Target, a DUF2087 domain-containing protein from Tissierellia (possibly one domain of it): MEFNKDKWIKDGMIVNMPKKQKDKYELFVYLASICFDERKYTEKEINEILKKYYADYCYLRRSMVDFRLLKRTDDGSEYFFDKSVLD

Starting binder, a 122-residue nanobody: QVQLQESGGGLVQPGGSLRLSCSASGSISNAFVVGWYRQALGKQRELVANIYSYGIINYIDSVKGRFTISRDNAKNMVYLQMNSLKPEDTAVYFCNALILRVRGGLRWEDYWGQGTQVTVSS

Backbone model:
């Protein structure tokens, strides 16, 4: 069964946050695939990107780190997207 | 495509220990969940233990405190340490990985190894 973003996203915004972890992972992989290039980001840059998709972009950022879609330094000074996570 | 290969099975006396290994031919570091299942003769395959990408580990009640699942992403390995083995643990043990593929659209793919026999008998 193929992913259908319209279940969760309307007019470019997440309007219905999934409750199940599998559904969250699927949505967040989709977002990472369209939002990020393979480079380092500041937290401010990540926040500006993610707030276009969800009002609670801090939740979204933290969730992406927890799911290992973004890597970050211990002090939060740098974030990194490694496209191999989408292989 | 990922291929999974189990090893470490064998015959052991009750109370003994075995360590199962699962080697992956491709990266499983990004798998949503990896785990071990087992199937005893005449029974349905059942989950034993798994590890989610977000760090949560689960065990079925009958193995809690005796079995430990772990993974080594650098080596593409998943392990199951089995201590205090009982005859009821006799089964074929299968390694499993559930991976979300981005190439060609988002699709869930479920990979299984061939299985390794564990026999606990005096």
């Amino acid at each position: 069964m193929e992913f259908n973003k319209d279940k969760w996203i309307k007019d470019g915004m997440i309007v219905n946050m999934p409750k199940k972890q599998k559904d969250k992972y699927e949505l967040f992989v989709y977002l990472a695939s369209i939002c990020f290039d393979e480079r380092k980001y500041t937290e401010k840059e990540i926040n500006e990107i993610l707030k276009k998709y969800y009002a609670d972009y801090c939740y979204l950022r933290r969730s992406m780190v927890d799911f290992r879609l973004l890597k970050r330094t211990d002090d939060g000074s740098e974030y990194f997207f490694d496209k191999s996570v989408l292989d | 495509q990922v291929q999974l290969q189990e090893s470490g099975g064998g015959l052991v006396q009750p109370g003994g220990s075995l360590r199962l290994s699962c080697s992956a031919s491709g990266s499983i570091s990004n798998a949503f969940v990896v785990g071990w299942y087992r199937q005893a003769l005449g029974k349905q395959r059942e989950l034993v233990a798994n590890i989610y990408s977000y760090g949560i580990i689960n065990y079925i009640d009958s193995v809690k405190g005796r079995f430990t699942i772990s993974r080594d992403n650098a080596k593409n390995m998943v392990y199951l340490q089995m201590n205090s083995l009982k005859p009821e643990d006799t089964a074929v043990y299968f390694c499993n990985a559930l991976i979300l593929r981005v190439r060609g659209g988002l699709r869930w793919e479920d990979y299984w190894g061939q299985g390794t026999q564990v026999t606990v008998s005096s």

The site on the target combines helical residues (Gln21, Lys22, Tyr25, Glu26, Val29, Tyr30, Ser33, Asp66, Phe67 and Ser84 to Leu86) with loop residues (Met1 to Phe3, Arg68 and Asp87). The nanobody meets it with all three binding loops, CDR1, CDR2 and CDR3. Numbering is sequential along each chain and follows no antibody scheme.

All structures and binding effects here are computed predictions, which may be plausible but have not been measured. Each mutant is made from, and compared with, the working design: the best so far, initially the starting nanobody.

## Mutant 1: R107D

Binder Arg107, in CDR3, has no steady contact with the target. Replacing it with aspartate has a negative predicted effect, and the mutation is dropped. Asp107 finds no partner either, so contacts do not explain the loss. The reversed charge may be unwelcome near the target's acidic Glu2.

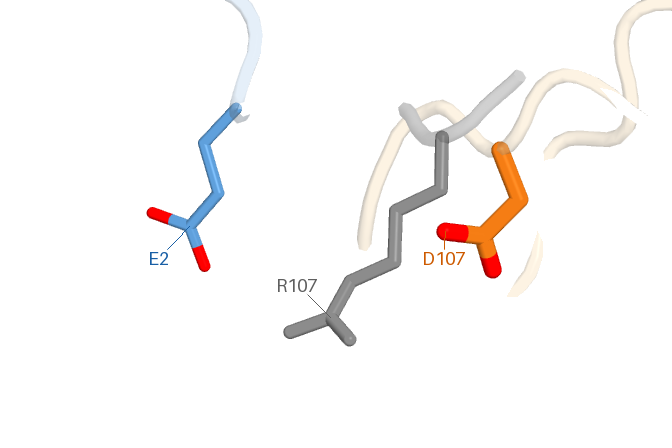
R107D near target Glu2, with the old side chain in gray, the new one in orange and target residues in blue. Throughout, dashed lines are the polar contacts of just the one model drawn; the text counts only contacts that most of the models share.

## Mutant 2: V102I

Valine 102 of CDR3, which rests against target Leu86, becomes isoleucine. The predicted effect is neutral, so valine stays. Ile102 keeps that contact, reaches target Val29 and Ser33, and forms a backbone-to-backbone hydrogen bond with Leu86. The position apparently has room for a larger aliphatic group but gains little from it.

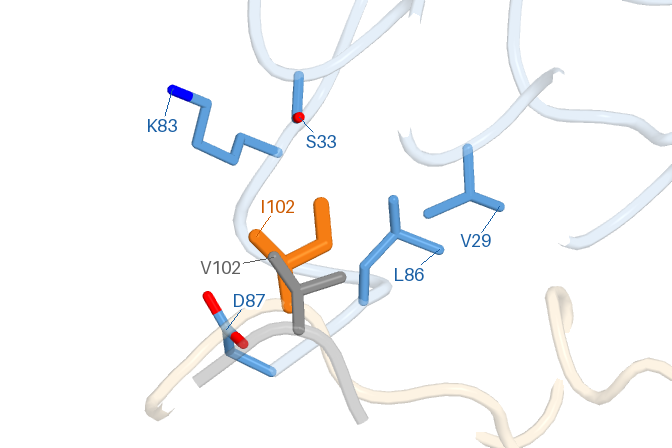
V102I with target Val29, Ser33, Lys83, Leu86 and Asp87.

## Mutant 3: Y54Q

In CDR2, Tyr54 lies against target Gln21 and Phe67. Glutamine in its place is predicted to be neutral and is not adopted. Gln54 hydrogen-bonds to Gln21 and touches target Asp66 and Phe67, so a polar interaction may compensate for the missing ring.

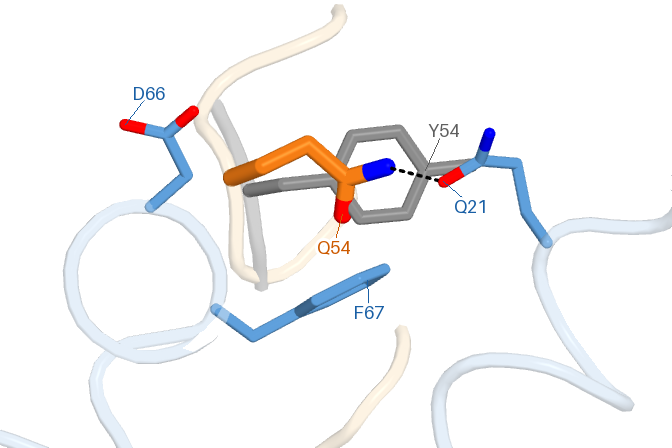
Y54Q with target Gln21, Asp66 and Phe67.

## Mutant 4: F32L

Phe32 of CDR1 contacts target Gln21, Lys22 and Tyr25. With leucine here, the predicted effect is negative, and phenylalanine is retained. Leu32 no longer reaches Gln21, and binder Asn30 loses both its backbone hydrogen bond to Tyr25 and its contact with target Val85. Binder Trp108 gains packing against target Glu26, but the smaller side chain probably seats CDR1 less well.

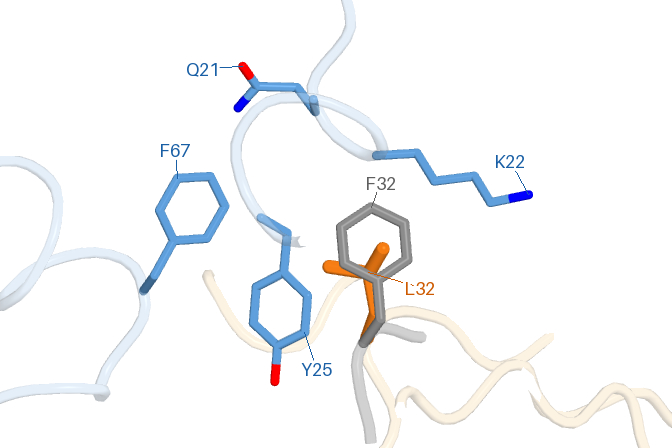
F32L with target Gln21, Lys22, Tyr25 and Phe67.

## Mutant 5: L106F and R107I

Two CDR3 residues change together: Leu106, which sits among target Phe3, Glu26, Val29 and Tyr30, and the unengaged Arg107. The pair is neutral in the prediction, and neither mutation is kept.

Phe106 holds all of leucine's contacts except Glu26, while Ile107 remains unengaged. Binder Trp108 and Arg103 pick up packing against target Glu26 and Asp87, respectively, but binder Arg71 comes close to the like-charged target Arg68. The largely nonpolar patch around position 106 seems to accept another bulky hydrophobe, although opposing effects could be cancelling.

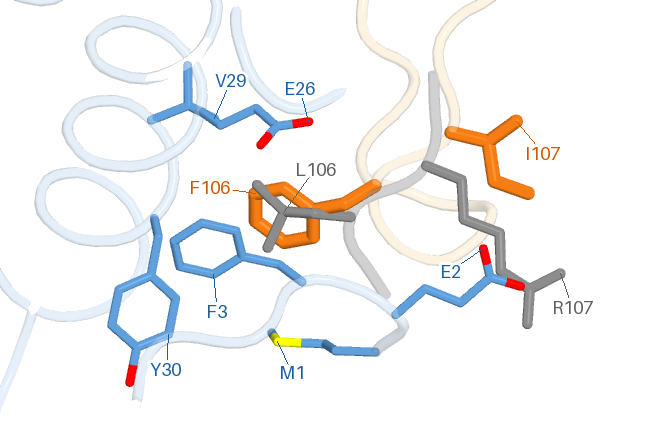
L106F and R107I with target Met1, Glu2, Phe3, Glu26, Val29 and Tyr30.

## Mutant 6: L106D

Aspartate replaces the same binder leucine, whose neighbors are target Phe3, Glu26, Val29 and Tyr30. The predicted effect is strongly negative, and the mutant is discarded. The complex cannot be modelled reliably, so no new contacts can be assigned. A carboxylate would be costly to bury among nonpolar side chains and would probably be repelled by Glu26.

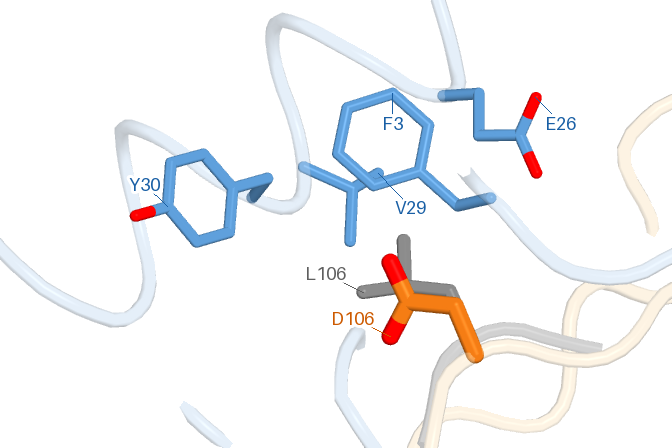
L106D with target Phe3, Glu26, Val29 and Tyr30.

## Mutant 7: Y54W

Binder Tyr54, which touches target Gln21 and Phe67, is enlarged to tryptophan. This has a positive predicted effect, and the mutant becomes the working design.

Trp54 lies against target Tyr25, Phe67 and Arg68 and makes a backbone hydrogen bond to Arg68. Binder Asn30 gives up its hydrogen bond to Tyr25, and binder Trp108 shifts its packing from Tyr25 to target Glu26. Since tyrosine and glutamine perform alike here, the gain probably reflects the broader indole spanning two aromatic rings and an arginine.

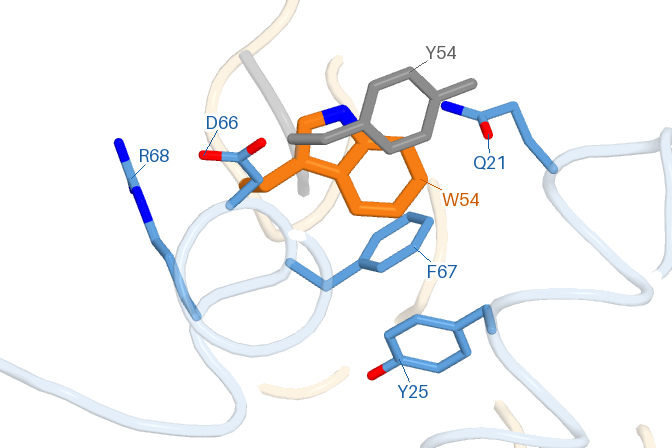
Y54W with target Gln21, Tyr25, Asp66, Phe67 and Arg68.

## Mutant 8: F32L alongside Trp54

Leucine again replaces binder Phe32, which still contacts target Gln21, Lys22 and Tyr25. In this background the predicted effect is strongly negative, and Phe32 stays. Leu32 again loses Gln21, while binder Trp108 regains Tyr25. Both tests suggest a need for the reach of an aromatic ring, though the contacts do not show why the penalty is larger now.

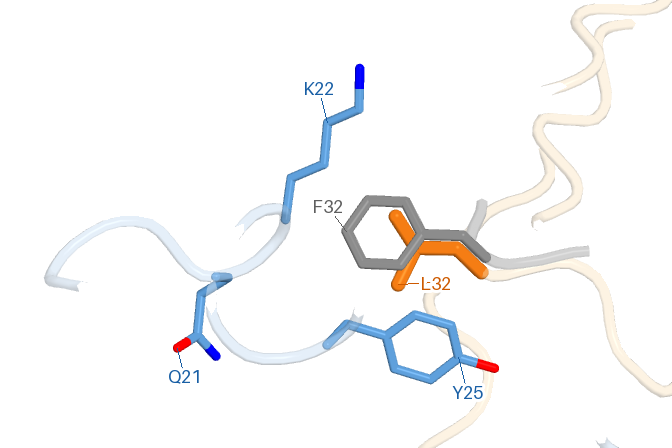
F32L with target Gln21, Lys22 and Tyr25.

## Mutant 9: F32G and L106T

This mutant removes the CDR1 ring that meets target Gln21, Lys22 and Tyr25, and shortens the CDR3 leucine now resting on target Phe3, Glu26 and Tyr30. Together the mutations have a large negative predicted effect and are rejected. No dependable bound arrangement emerges. Losing nonpolar bulk in both loops is the likely cause, but the share of each is unknown.

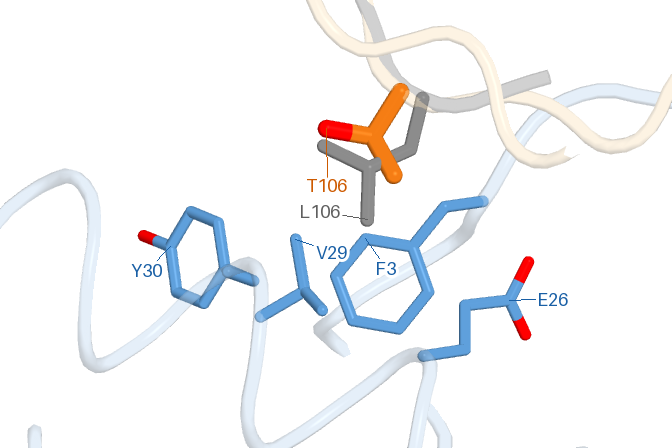
L106T with target Phe3, Glu26, Val29 and Tyr30.

## Mutant 10: F32Y and L98D

Binder Phe32, against target Gln21, Lys22 and Tyr25, gains a hydroxyl, and CDR3 Leu98, which only grazes Lys22, becomes aspartate. The predicted effect is positive, and both mutations join Y54W in the working design.

Tyr32 keeps its packing against Lys22 and Tyr25 and hydrogen-bonds to Gln21 and the backbone of Lys22. Asp98 forms a salt bridge with Lys22, and binder Trp108 regains contact with Tyr25. Preserving the ring while supplying partners for the target's polar groups plausibly explains the gain, but neither mutation is tested alone.

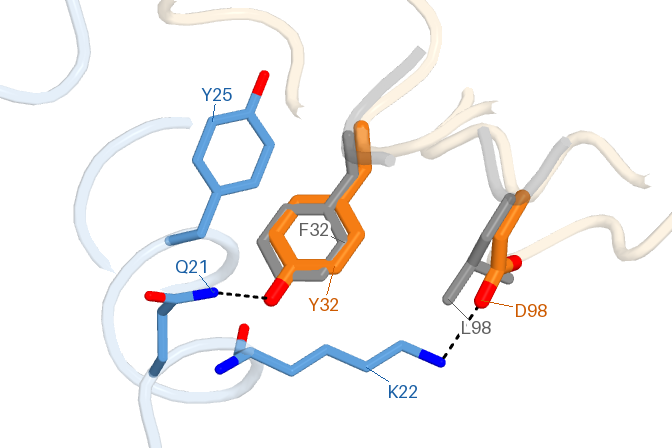
F32Y and L98D with target Gln21, Lys22 and Tyr25.

## Mutant 11: S53T

Ser53 in CDR2 hydrogen-bonds to target Tyr25. Threonine gives a neutral predicted effect, so serine remains. Thr53 touches Tyr25 without the hydrogen bond, and binder Trp108 loses its contact with that ring. The added methyl may provide enough packing to offset these losses.

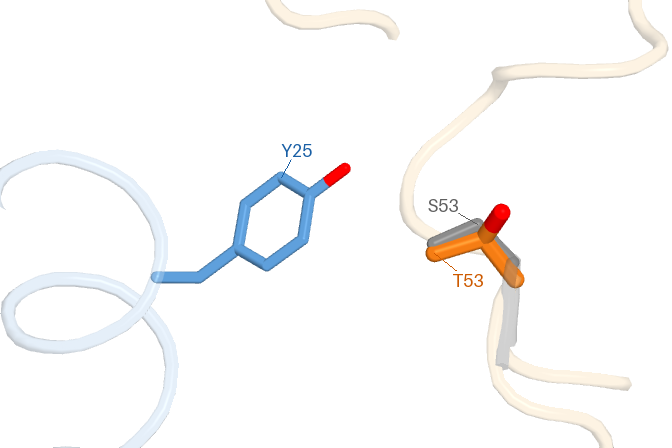
S53T with target Tyr25.

## Mutant 12: G55I and L106A

Gly55 of CDR2 only brushes target Arg68. Binder Leu106 contacts target Phe3, Glu26 and Tyr30, and now shares a backbone-to-backbone hydrogen bond with Phe3. Changing them to isoleucine and alanine is strongly negative in the prediction, and neither mutation is carried forward.

The mutant's placement on the target is too uncertain to interpret. Alanine would leave the patch at position 106 underfilled, consistent with the aspartate and threonine mutants, but a branched residue in place of glycine could also strain CDR2.

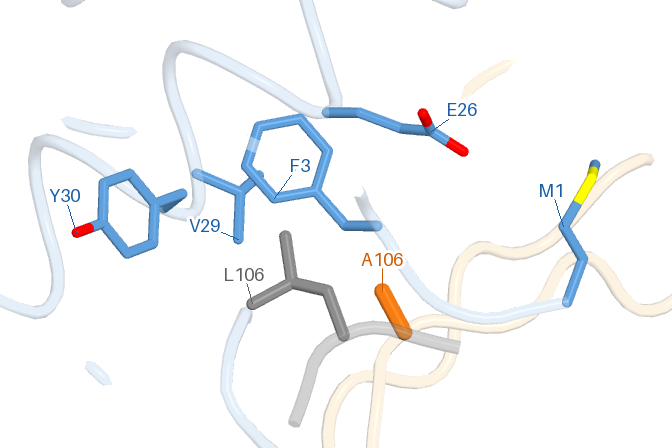
L106A with target Met1, Phe3, Glu26, Val29 and Tyr30.

## Mutant 13: N30M and G55R

In the working design, Asn30 of CDR1 hydrogen-bonds to the backbone of target Ser84 and Asp87 and touches Val85. It becomes methionine, while binder Gly55, at the edge of target Arg68, becomes arginine. The predicted effect is negative, and the working design stands.

Met30 keeps only the Val85 contact. Arg55 presses against the like-charged Arg68, and binder Trp54 loses its backbone hydrogen bond to that residue. Lost hydrogen bonds, charge repulsion or both could be responsible.

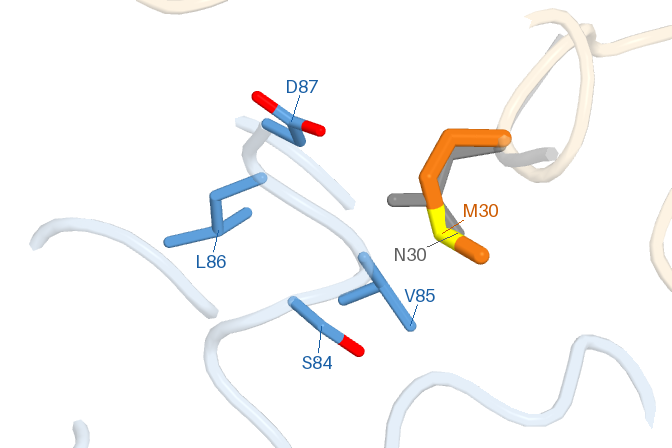
N30M with target Ser84, Val85, Leu86 and Asp87.

## Mutant 14: R103Q

Arg103 in CDR3 forms a salt bridge with target Asp87. Its mutation to glutamine is predicted to be neutral and is not kept. Gln103 has no lasting target contact, and binder Trp108 loses its packing against target Tyr25. The bridge evidently contributes little, perhaps because Asp87 lies at the chain's end, where mobility and water would weaken it.

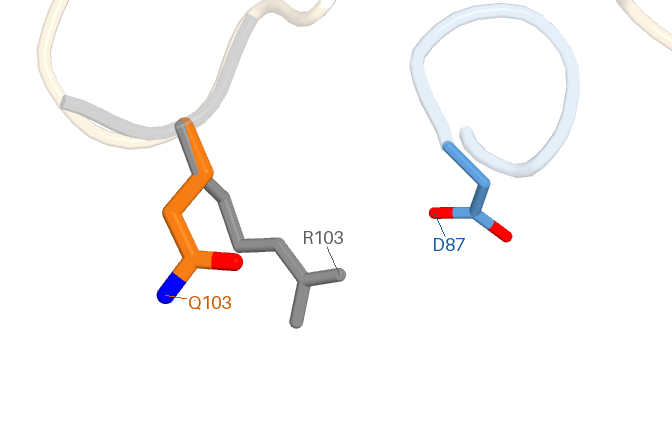
R103Q with target Asp87.

## Mutant 15: N30D and R103K

Both binder residues engage target Asp87: Asn30 through its backbone, along with contacts to Ser84 and Val85, and Arg103 through the salt bridge. A negative predicted effect follows from the double mutation, which is set aside.

Asp30 loses the asparagine's contacts and places a negative charge near Asp87, while Lys103 makes no steady contact. Because R103Q gives up the bridge without evident cost, N30D is the likelier cause, although it is not isolated.

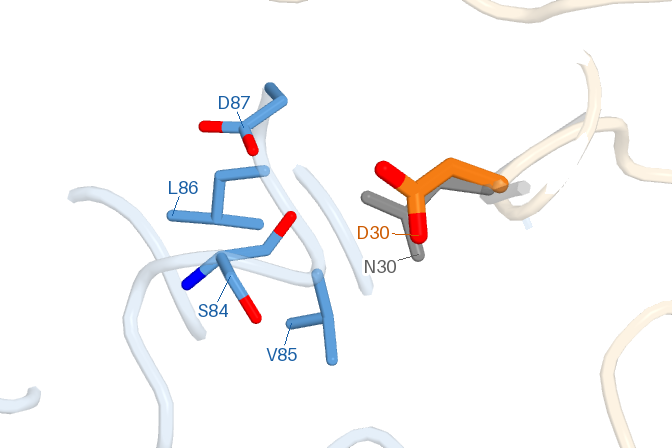
N30D with target Ser84, Val85, Leu86 and Asp87.

## Mutant 16: D98T and W108F

In CDR3, Asp98 pairs with target Lys22, and Trp108 covers target Lys22, Tyr25 and Glu26 while hydrogen-bonding to Glu26. With threonine and phenylalanine in their places, the predicted effect is negative, so both original residues stay.

Thr98 scarcely reaches Lys22. Phe108 still touches Lys22 and Glu26, but loses Tyr25 and has no indole NH to donate a hydrogen bond. Each of the two charged target residues thus loses a polar partner, and either loss may matter.

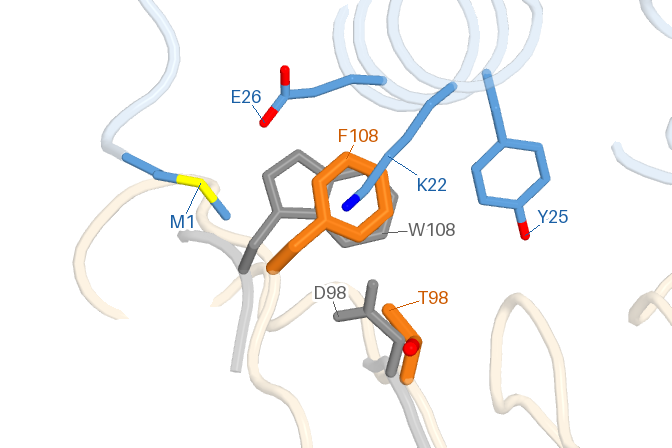
D98T and W108F with target Met1, Lys22, Tyr25 and Glu26.

## Mutant 17: Y52D

Tyr52 of CDR2, in only marginal contact with target Gln21, becomes aspartate. The predicted effect is strongly negative, and tyrosine is retained.

Asp52 is just as marginal, so direct contact does not explain the result. However, binder Tyr32 loses its hydrogen bond to Gln21, and the backbone hydrogen bond to target Arg68 passes from binder Trp54 to Ser53. The Tyr52 ring may help position its neighbors in CDR1 and CDR2.

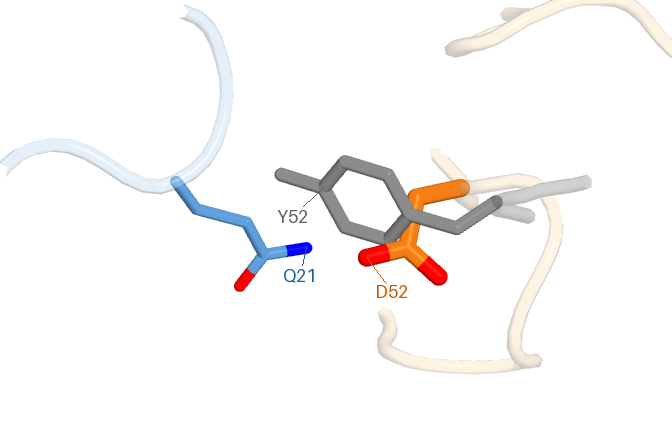
Y52D with target Gln21.

## Final design and what the target favors

The best design is mutant 10, which carries F32Y, Y54W and L98D. Its predicted binding is far better than that of the starting nanobody, and its interface is modelled with confidence.

Final sequence: QVQLQESGGGLVQPGGSLRLSCSASGSISNAYVVGWYRQALGKQRELVANIYSWGIINYIDSVKGRFTISRDNAKNMVYLQMNSLKPEDTAVYFCNADILRVRGGLRWEDYWGQGTQVTVSS

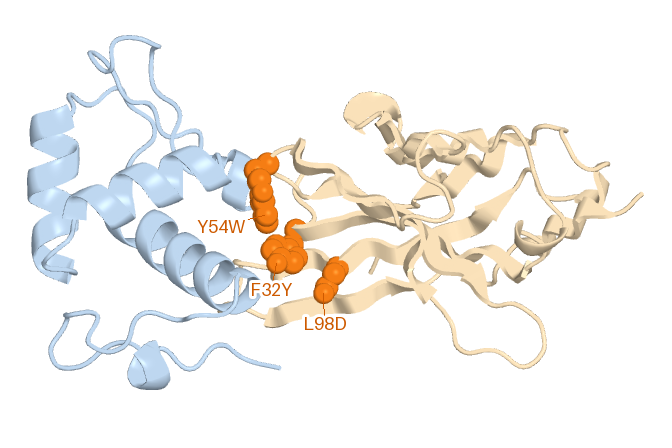
The final complex, with the target in pale blue, the binder in pale orange and the side chains that differ from the start as orange spheres.

The predictions favor aromatic side chains around target Tyr25: tryptophan at binder position 54, reaching Phe67 and Arg68, and a ring at 32, beside Gln21 and Lys22. The best combination pairs Tyr32 with Asp98, which offers Lys22 an opposite charge, and keeps Trp108 as a hydrogen-bond donor to target Glu26. Binder position 106 appears to need a bulky hydrophobe, leucine or possibly phenylalanine, against target Phe3 and Tyr30.

Binder Leu100, never varied, covers target Tyr25, Glu26 and Val29. Asparagine at binder position 30 appears suited to the backbone of the target's C-terminus, and Tyr52 is worth keeping despite its slight contact. Binder positions 53, 102 and 103 tolerate the modest changes tested.

The predictions disfavor shrinking binder positions 32 or 106, and placing aspartate at 52, 106 or 107, the last of which bridges to target Glu2 as arginine in the final model. With less certainty, since the evidence comes from double mutants, they also disfavor an acid beside target Asp87 or a positive charge beside target Arg68.